# Designing a minibinder against an anti-sigma factor antagonist

The target was an anti-sigma factor antagonist from an Acidobacteriota bacterium.

Target sequence: MSLSIEIRQIEVVVVLELAGRLSVLEPEVKQIARRLIERGARFFIINLANVSYLDNFGLGQLCWIYTVVRNRGGDMKLLKPTPRIKQLLNITKLDTVFESCDREADAIASMPVVRTSVSV

Starting binder sequence: MNEKDIKEFKKLYKLIKEDEELIAIYGEEFFRLYSRILKSGDISEEEIEILDDMFAFVLFRYLKMKKQ

This is the structural model for those sequences.
């Protein structure tokens, strides 16, 4: 099994649509995020609705993205984590770090880049 | 600063790496430290790559222990 990644952009927000197994194998979400960050992306939504498997390596990639975008004044939010993924976040205490949303519109609206910040 | 938390995190990593049975004792604190470090926002991109490897190592083994 592998991971598929689709990239959408909604204004300044990048949505990574993940499907399959978020793990160490290619393509790596971290590497895609790194390239987007190098080109100026700062606000990410990671859609986990279709992620059937998440392990320690996949979770580490999410931690890396979070740290890097926060260091550069951005933010990262999770969208539609499954019950299994929520359990993993709780075990690792990462549910205190990552904000998770059930609706994409809520994730976008909660970004600190709201129109007033970006339009200036 | 999170320097004290990073130092303690690395100390727990080393203990667990040398004796994986200690993960039952220190695993939860290890994850609390990691989460606190990430929330602080005061960690370099180079440092997070190092800590990520340690996190991945411990988490894999923690989950394995819990399955037993």
């Amino acid at each position: 099994m592998s991971l598929s990644i689709e990239i959408r952009q909604i204004e300044v927000v990048v949505v990574l649509e993940l499907a399959g197994r978020l793990s160490v194998l290619e393509p790596e979400v971290k590497q895609i995020a790194r390239r987007l960050i190098e080109r100026g992306a700062r606000f990410f939504i990671i859609n986990l609705a279709n992620v059937s498997y998440l392990d320690n390596f996949g979770l580490g990639q999410l931690c890396w993205i979070y740290t890097v975008v926060r260091n550069r004044g951005g933010d990262m939010k999770l969208l539609k984590p499954t019950p299994r993924i929520k359990q993993l976040l709780n075990i690792t205490k990462l549910d205190t770090v990552f904000e998770s949303c059930d609706r994409e519109a809520d994730a976008i609206a909660s970004m600190p880049v709201v129109r007033t910040s970006v339009s200036v | 600063m999170n320097e004290k938390d990073i130092k303690e995190f690395k100390k727990l990593y080393k203990l667990i790496k040398e004796d994986e049975e200690l993960i039952a004792i220190y695993g939860e604190e290890f994850f609390r430290l990691y989460s606190r470090i990430l929330k602080s926002g005061d960690i370099s991109e180079e440092e997070i790559e190092i800590l990520d490897d340690m996190f991945a190592f411990v988490l894999f083994r923690y989950l394995k222990m819990k399955k037993q």

All structures and outcomes below are a model's predictions, and none was verified by experiment.

Trial 1. The predicted effect of F31Y and L38V on binding was strongly negative. Both replacements sat in the binder's second helix. Tyr31 lay against the target's Thr92, as phenylalanine had, while the shorter Val38 still met the target's Cys63 but exchanged Val97 for Tyr66. An added hydroxyl or a shortened reach could each have disturbed the nonpolar fit, so neither replacement could be blamed alone.

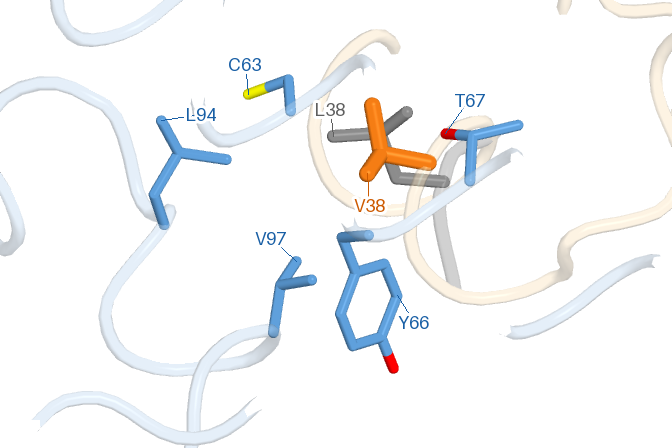
L38V near the target's Cys63, Tyr66 and Val97, with the old side chain in gray, the new one in orange and target residues in blue. The close-ups each come from a single predicted structure, whose polar contacts are dashed; the text counts only contacts that most of the models share.

Trial 2. Engineered into the starting design, R32M and A56L greatly loosened predicted binding. Binder position 32 only grazed the target's Lys93 before and after. In the third helix, Leu56 kept alanine's contacts with the target's Asn56 and Phe57, but the nearby binder residues Phe55 and Leu59 lost touch with the target's Leu59 and Leu88, respectively. The bulkier leucine may have propped the helix away from the surface.

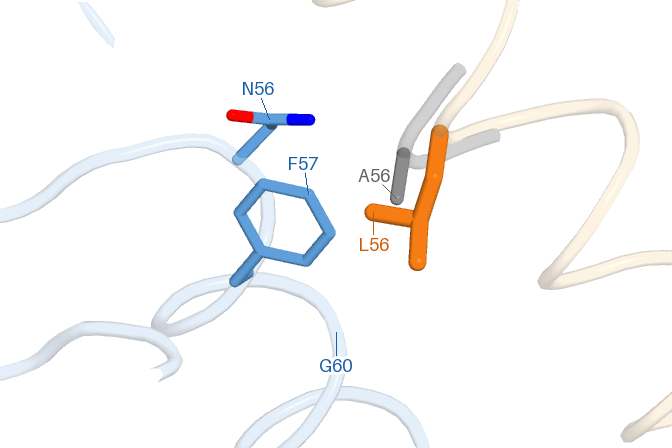
A56L beside the target's Asn56, Phe57 and Gly60.

Trial 3. For binding to the target, F31S and E49V were predicted to be highly detrimental. The binder's Glu49 had formed salt bridges with the target's Lys30 and Arg34 and a hydrogen bond with Trp64, none of which valine could supply. Ser31 touched the target's Thr92 and Lys93, but with far less nonpolar surface than phenylalanine. Either loss could have been costly.

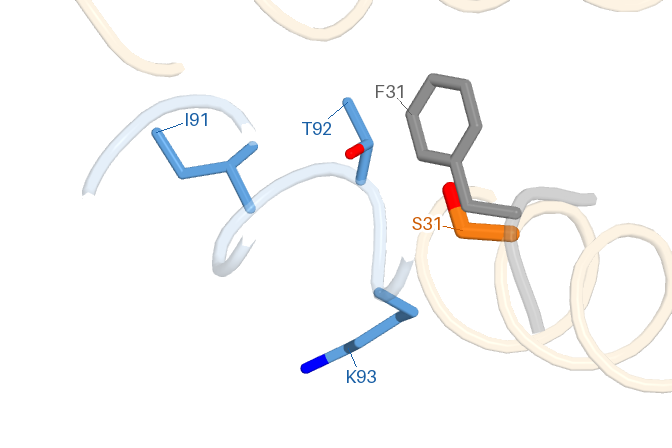
F31S with the target's Ile91, Thr92 and Lys93.

Trial 4. The effect of S35A and L63Q on predicted binding was positive, and this became the best design so far. The binder's Ala35 stayed against the target's Lys93 but gave up serine's hydrogen bonding to the backbone of Thr92 and Lys93. The binder's Gln63 only brushed the target's Leu88, where leucine had made firm contact. These losses did not explain the gain, though alanine generally stabilizes a helix better than serine.

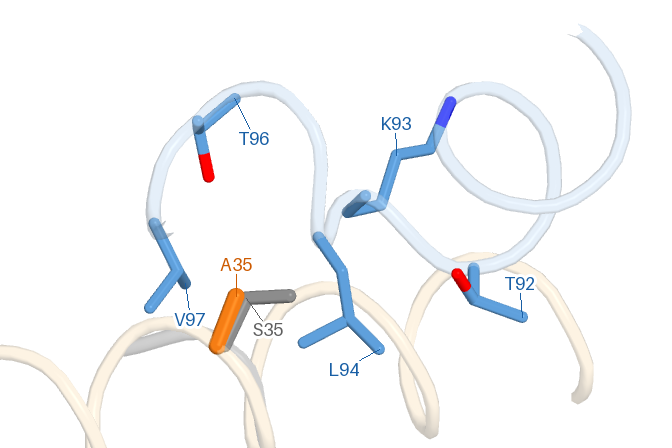
S35A near the target's Thr92, Lys93 and Val97.

Trial 5. Introduced into the best design so far, R32S and K39V weakened predicted binding. Ser32 removed a positive charge from beside the target's Lys93, but also most of arginine's contact with it. Val39 met the target's Val97, as lysine had. Serine and valine both suit helices less well than the residues they replaced, which may have unsettled the binder's second helix.

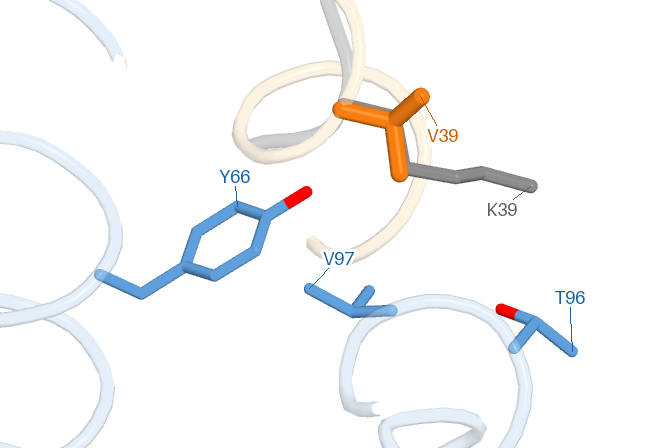
K39V with the target's Tyr66, Thr96 and Val97.

Trial 6. For predicted binding, F31Q and A56E were detrimental. Gln31 still reached the target's Thr92, and Glu56 kept the backbone hydrogen bond to the target's Asn56 and the contact with Phe57. However, the binder's Leu59 again parted from the target's Leu88. Both replacements put polar groups where nonpolar side chains had met the target, a plausible cost with no new hydrogen bond to repay it.

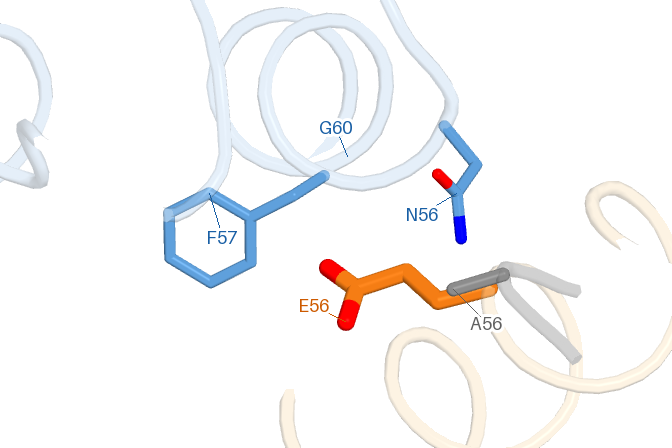
A56E beside the target's Asn56, Phe57 and Gly60.

Trial 7. The modelled effect of D42G on binding was positive, and it was carried forward. Asp42, in the loop between the binder's second and third helices, had made no lasting contact with the target. Gly42 formed a backbone hydrogen bond with the target's Asn71, joining the one from the binder's Ile43. Glycine can adopt backbone angles that other residues find difficult, and probably let the loop settle against the target.

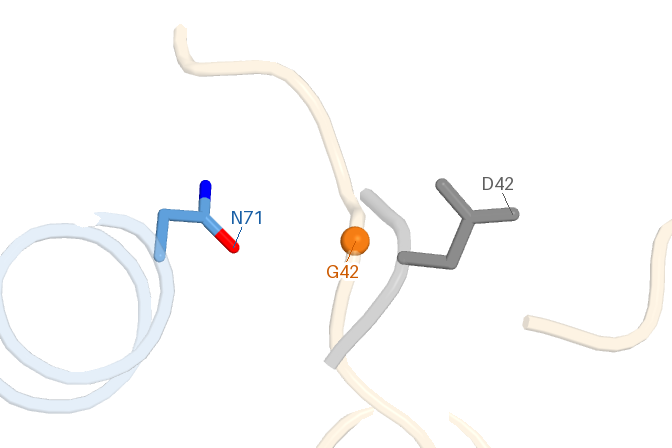
D42G next to the target's Asn71.

Trial 8. Added to the best design so far, A35K and A56Q loosened computed binding. Lys35 reached the target's Val97 as well as Lys93, but placed a positive side chain against another, and the binder's Arg32 lost its contact with Lys93. Gln56 kept the backbone hydrogen bond to the target's Asn56 but no longer nestled against that residue. Both sites may simply have suited a small side chain better.

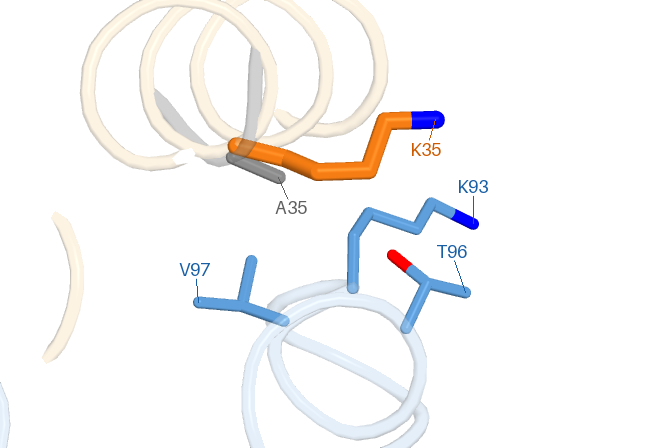
A35K with the target's Lys93, Thr96 and Val97.

Trial 9. For binding to the target, R32N and Q63L were predicted to be neutral, and neither was kept. Asn32 touched the target's Lys93 without arginine's like charge, and the binder's restored Leu63 regained its contact with the target's Leu88. Both looked helpful, yet brought no net gain. Unless their effects cancelled, this hinted that S35A had mattered more than L63Q in trial 4.

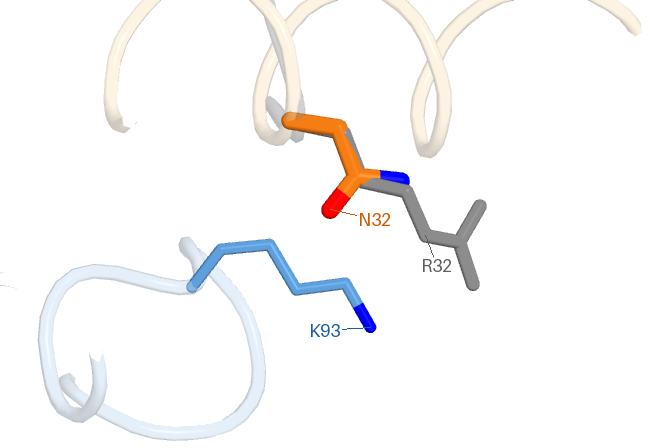
R32N beside the target's Lys93.

Trial 10. The effect of L38R and E49S on predicted binding was strongly negative. Arg38 made hydrogen bonds to the target's Thr67 and the backbone of Cys63, but gave up leucine's contact with Val97. Ser49 lost the salt bridge to the target's Lys30, and the binder's Gly42 and Ile43 both let go of the target's Asn71. A charge forced into a nonpolar patch may have displaced the neighboring loop, though the missing salt bridge could also have contributed.

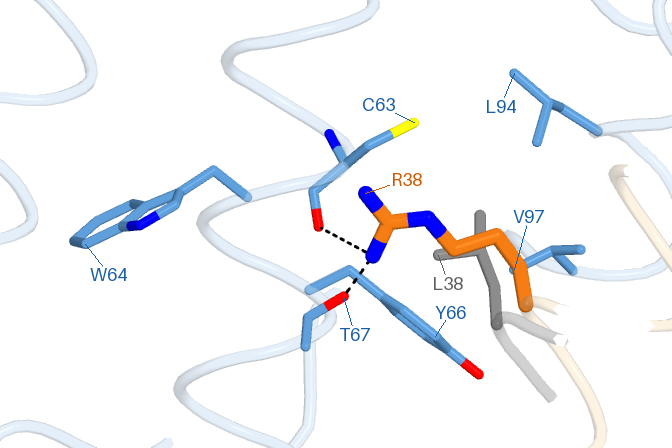
L38R among the target's Cys63, Thr67, Leu94 and Val97.

Trial 11. Engineered alone into the best design so far, F31S greatly loosened predicted binding. As in trial 3, serine touched the target's Thr92 and Lys93, while the binder's Phe55 and Leu59 lost their contacts with the target's Leu59 and Leu88. This time the damage could be assigned to one replacement. The phenyl ring apparently supported a nonpolar cluster extending into the binder's third helix.

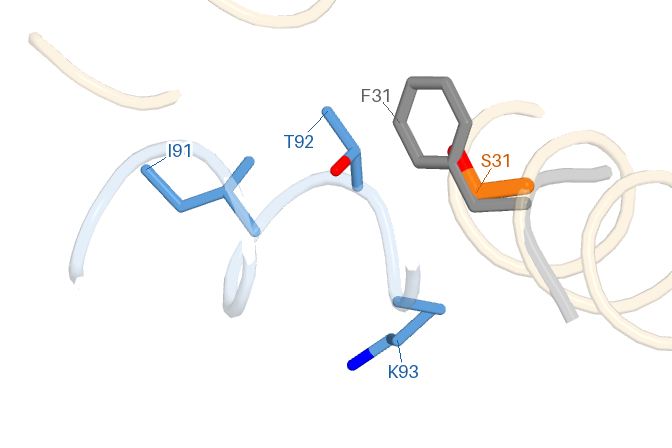
F31S near the target's Ile91, Thr92 and Lys93.

Trial 12. For modelled binding, K39P and E49Y were highly detrimental. Pro39 kept the contact with the target's Val97 and added Tyr66 and a backbone hydrogen bond to Arg70. Tyr49 rested against the target's Lys30 and Trp64, but without glutamate's salt bridge. The new contacts evidently could not offset the lost charge pairing, the strain proline tends to put on a helix, or both.

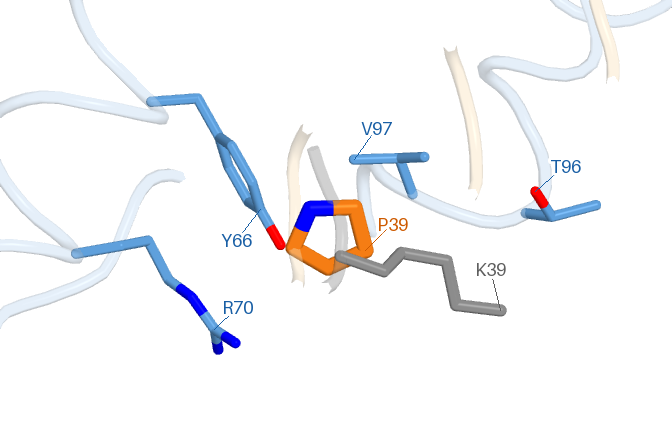
K39P with the target's Tyr66, Arg70 and Val97.

Trial 13. The predicted effect of Y34F and I43V on binding was neutral, so the best design so far stood. The binder's Phe34 sat more firmly against the target's Cys63 than tyrosine had, and Val43 kept the backbone hydrogen bond to the target's Asn71. Because that bond did not use the side chain, trimming isoleucine probably cost little.

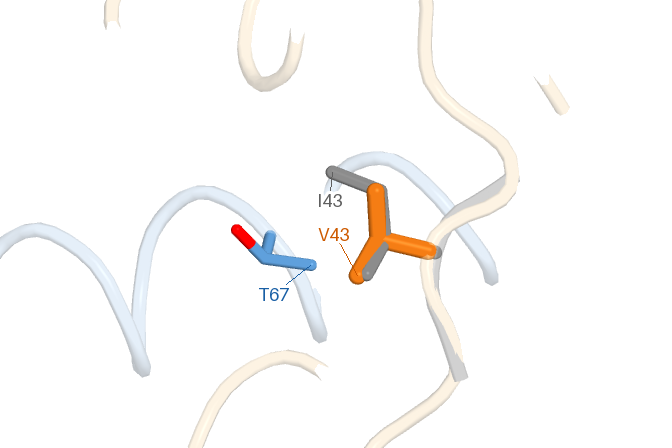
I43V near the target's Thr67.

Trial 14. Built into the best design so far, D5N and I48F tightened predicted binding, and both were carried forward. Position 5, in the binder's first helix, had no persistent target contact with either residue. In the third helix, Phe48 kept isoleucine's contacts with the target's Trp64 and Thr67 and extended to Cys63. The binder's Glu45 lost its salt bridge to the target's Arg72, and its Asp52 drew back from Gly60. Fuller coverage by the aromatic ring was the likelier source of the gain, although I48F was not tried alone.

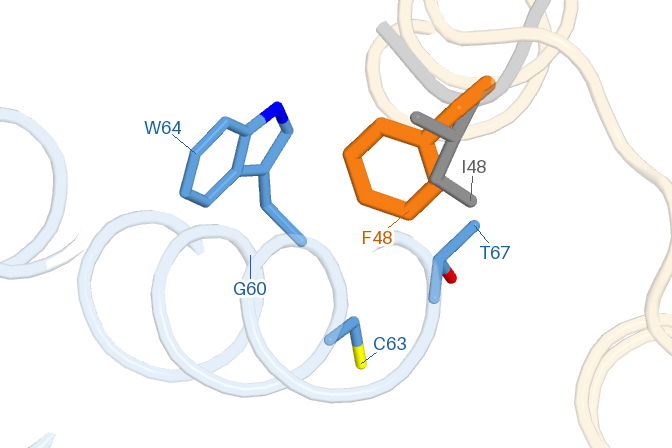
I48F against the target's Cys63, Trp64 and Thr67.

Trial 15. For binding to the target, I25E and Y34F were computed to be neutral, and both were dropped. Binder position 25 stayed clear of the target, and Phe34 only skimmed the target's Cys63 and Leu94. Together with trial 13, this suggested that the hydroxyl of the binder's Tyr34 mattered little.

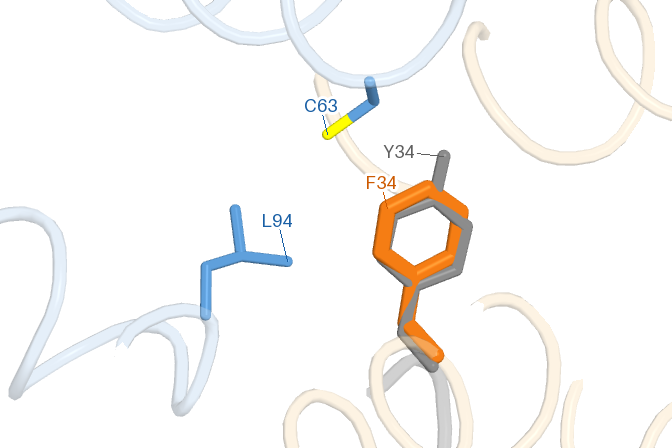
Y34F near the target's Cys63 and Leu94.

Trial 16. The effect of E20D and D52S on predicted binding was neutral, and neither was retained. Binder position 20 lay outside the interface, and Ser52 grazed the target's Gly60 just as aspartate had. The binder's Leu59 slipped off the target's Leu88 without an evident penalty, so that contact alone was unlikely to explain the earlier setbacks.

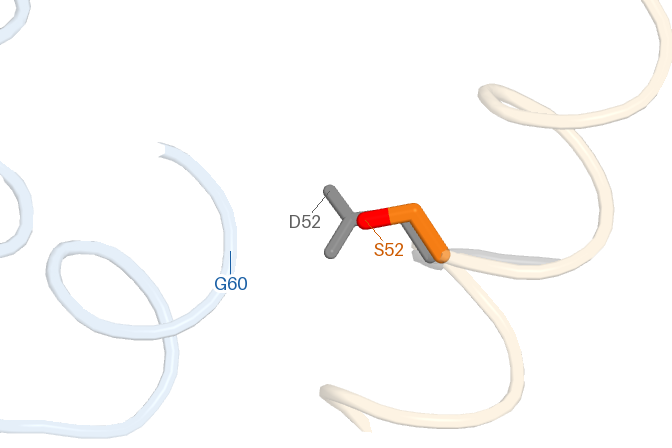
D52S beside the target's Gly60.

Trial 17. Placed in the best design so far, D52E and L59Y loosened modelled binding. The longer Glu52 reached the target's Gly60, and the binder's Tyr59 kept leucine's contacts with the target's Asn56, Leu88 and Thr92. However, the binder's Ala56 lost both its backbone hydrogen bond and its close fit with the target's Asn56. Extra bulk on either side of that alanine may have lifted it away.

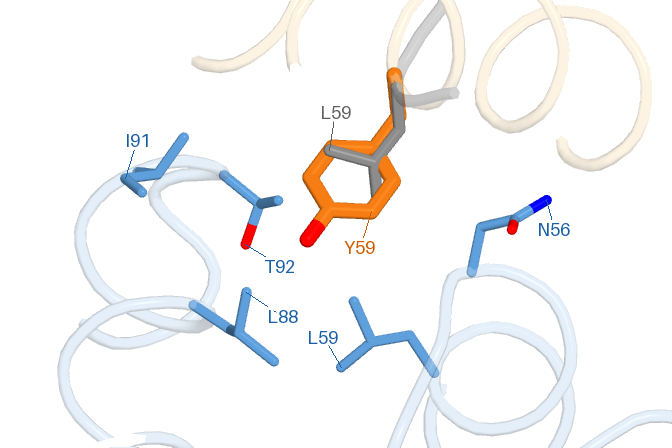
L59Y among the target's Asn56, Leu88 and Thr92.

Trial 18. For predicted binding, F60T was neutral, and it was not kept. The binder's Phe60 had only brushed the target's Asn56, whereas Thr60 formed a hydrogen bond with it. At the edge of the interface, where water competes for polar groups, such a bond may have been worth little.

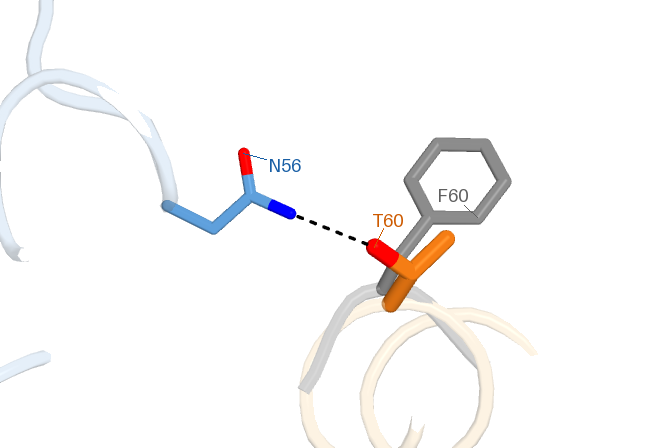
F60T next to the target's Asn56.

The best design overall came from trial 14 and carried D5N, S35A, D42G, I48F and L63Q. It was predicted to bind far better than the starting design, with a confidently modelled interface.

Final binder sequence: MNEKNIKEFKKLYKLIKEDEELIAIYGEEFFRLYARILKSGGISEEEFEILDDMFAFVLFRYQKMKKQ

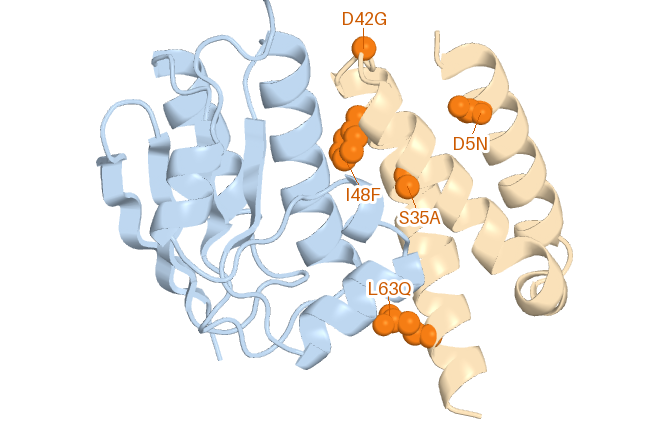
The final complex, with the target in pale blue, the binder in pale orange and side chains that differ from the start as orange spheres.

Against this target, the predictions favored a nonpolar center supplied by the binder's second and third helices. The clearest requirement was the binder's Phe31 against the target's Thr92, supported by Phe55 and Leu59 around the target's Leu59, Leu88 and Thr92. The binder's Leu38 covered the target's Cys63 and Val97, and an aromatic ring at binder position 48 appeared to suit Cys63, Trp64 and Thr67.

Around that center, the predictions favored small residues: glycine at binder position 42, whose backbone bonded to the target's Asn71, and alanine at 35 and 56, against the target's Lys93 and Asn56. Binder glutamates at 28, 45 and 49 paired with the target's Lys93, Arg34 and Lys30, respectively. Every design without Glu49 fared far worse, though each carried a second replacement.

The predictions argued most directly against serine at binder position 31. On the evidence of paired replacements, they also disfavored other polar groups there, a shorter or charged residue at 38, valine or proline at 39, loss of the acid at 49, and added bulk at 35, 56 or 59. New contacts alone did not guarantee a predicted gain, especially when existing ones were disturbed.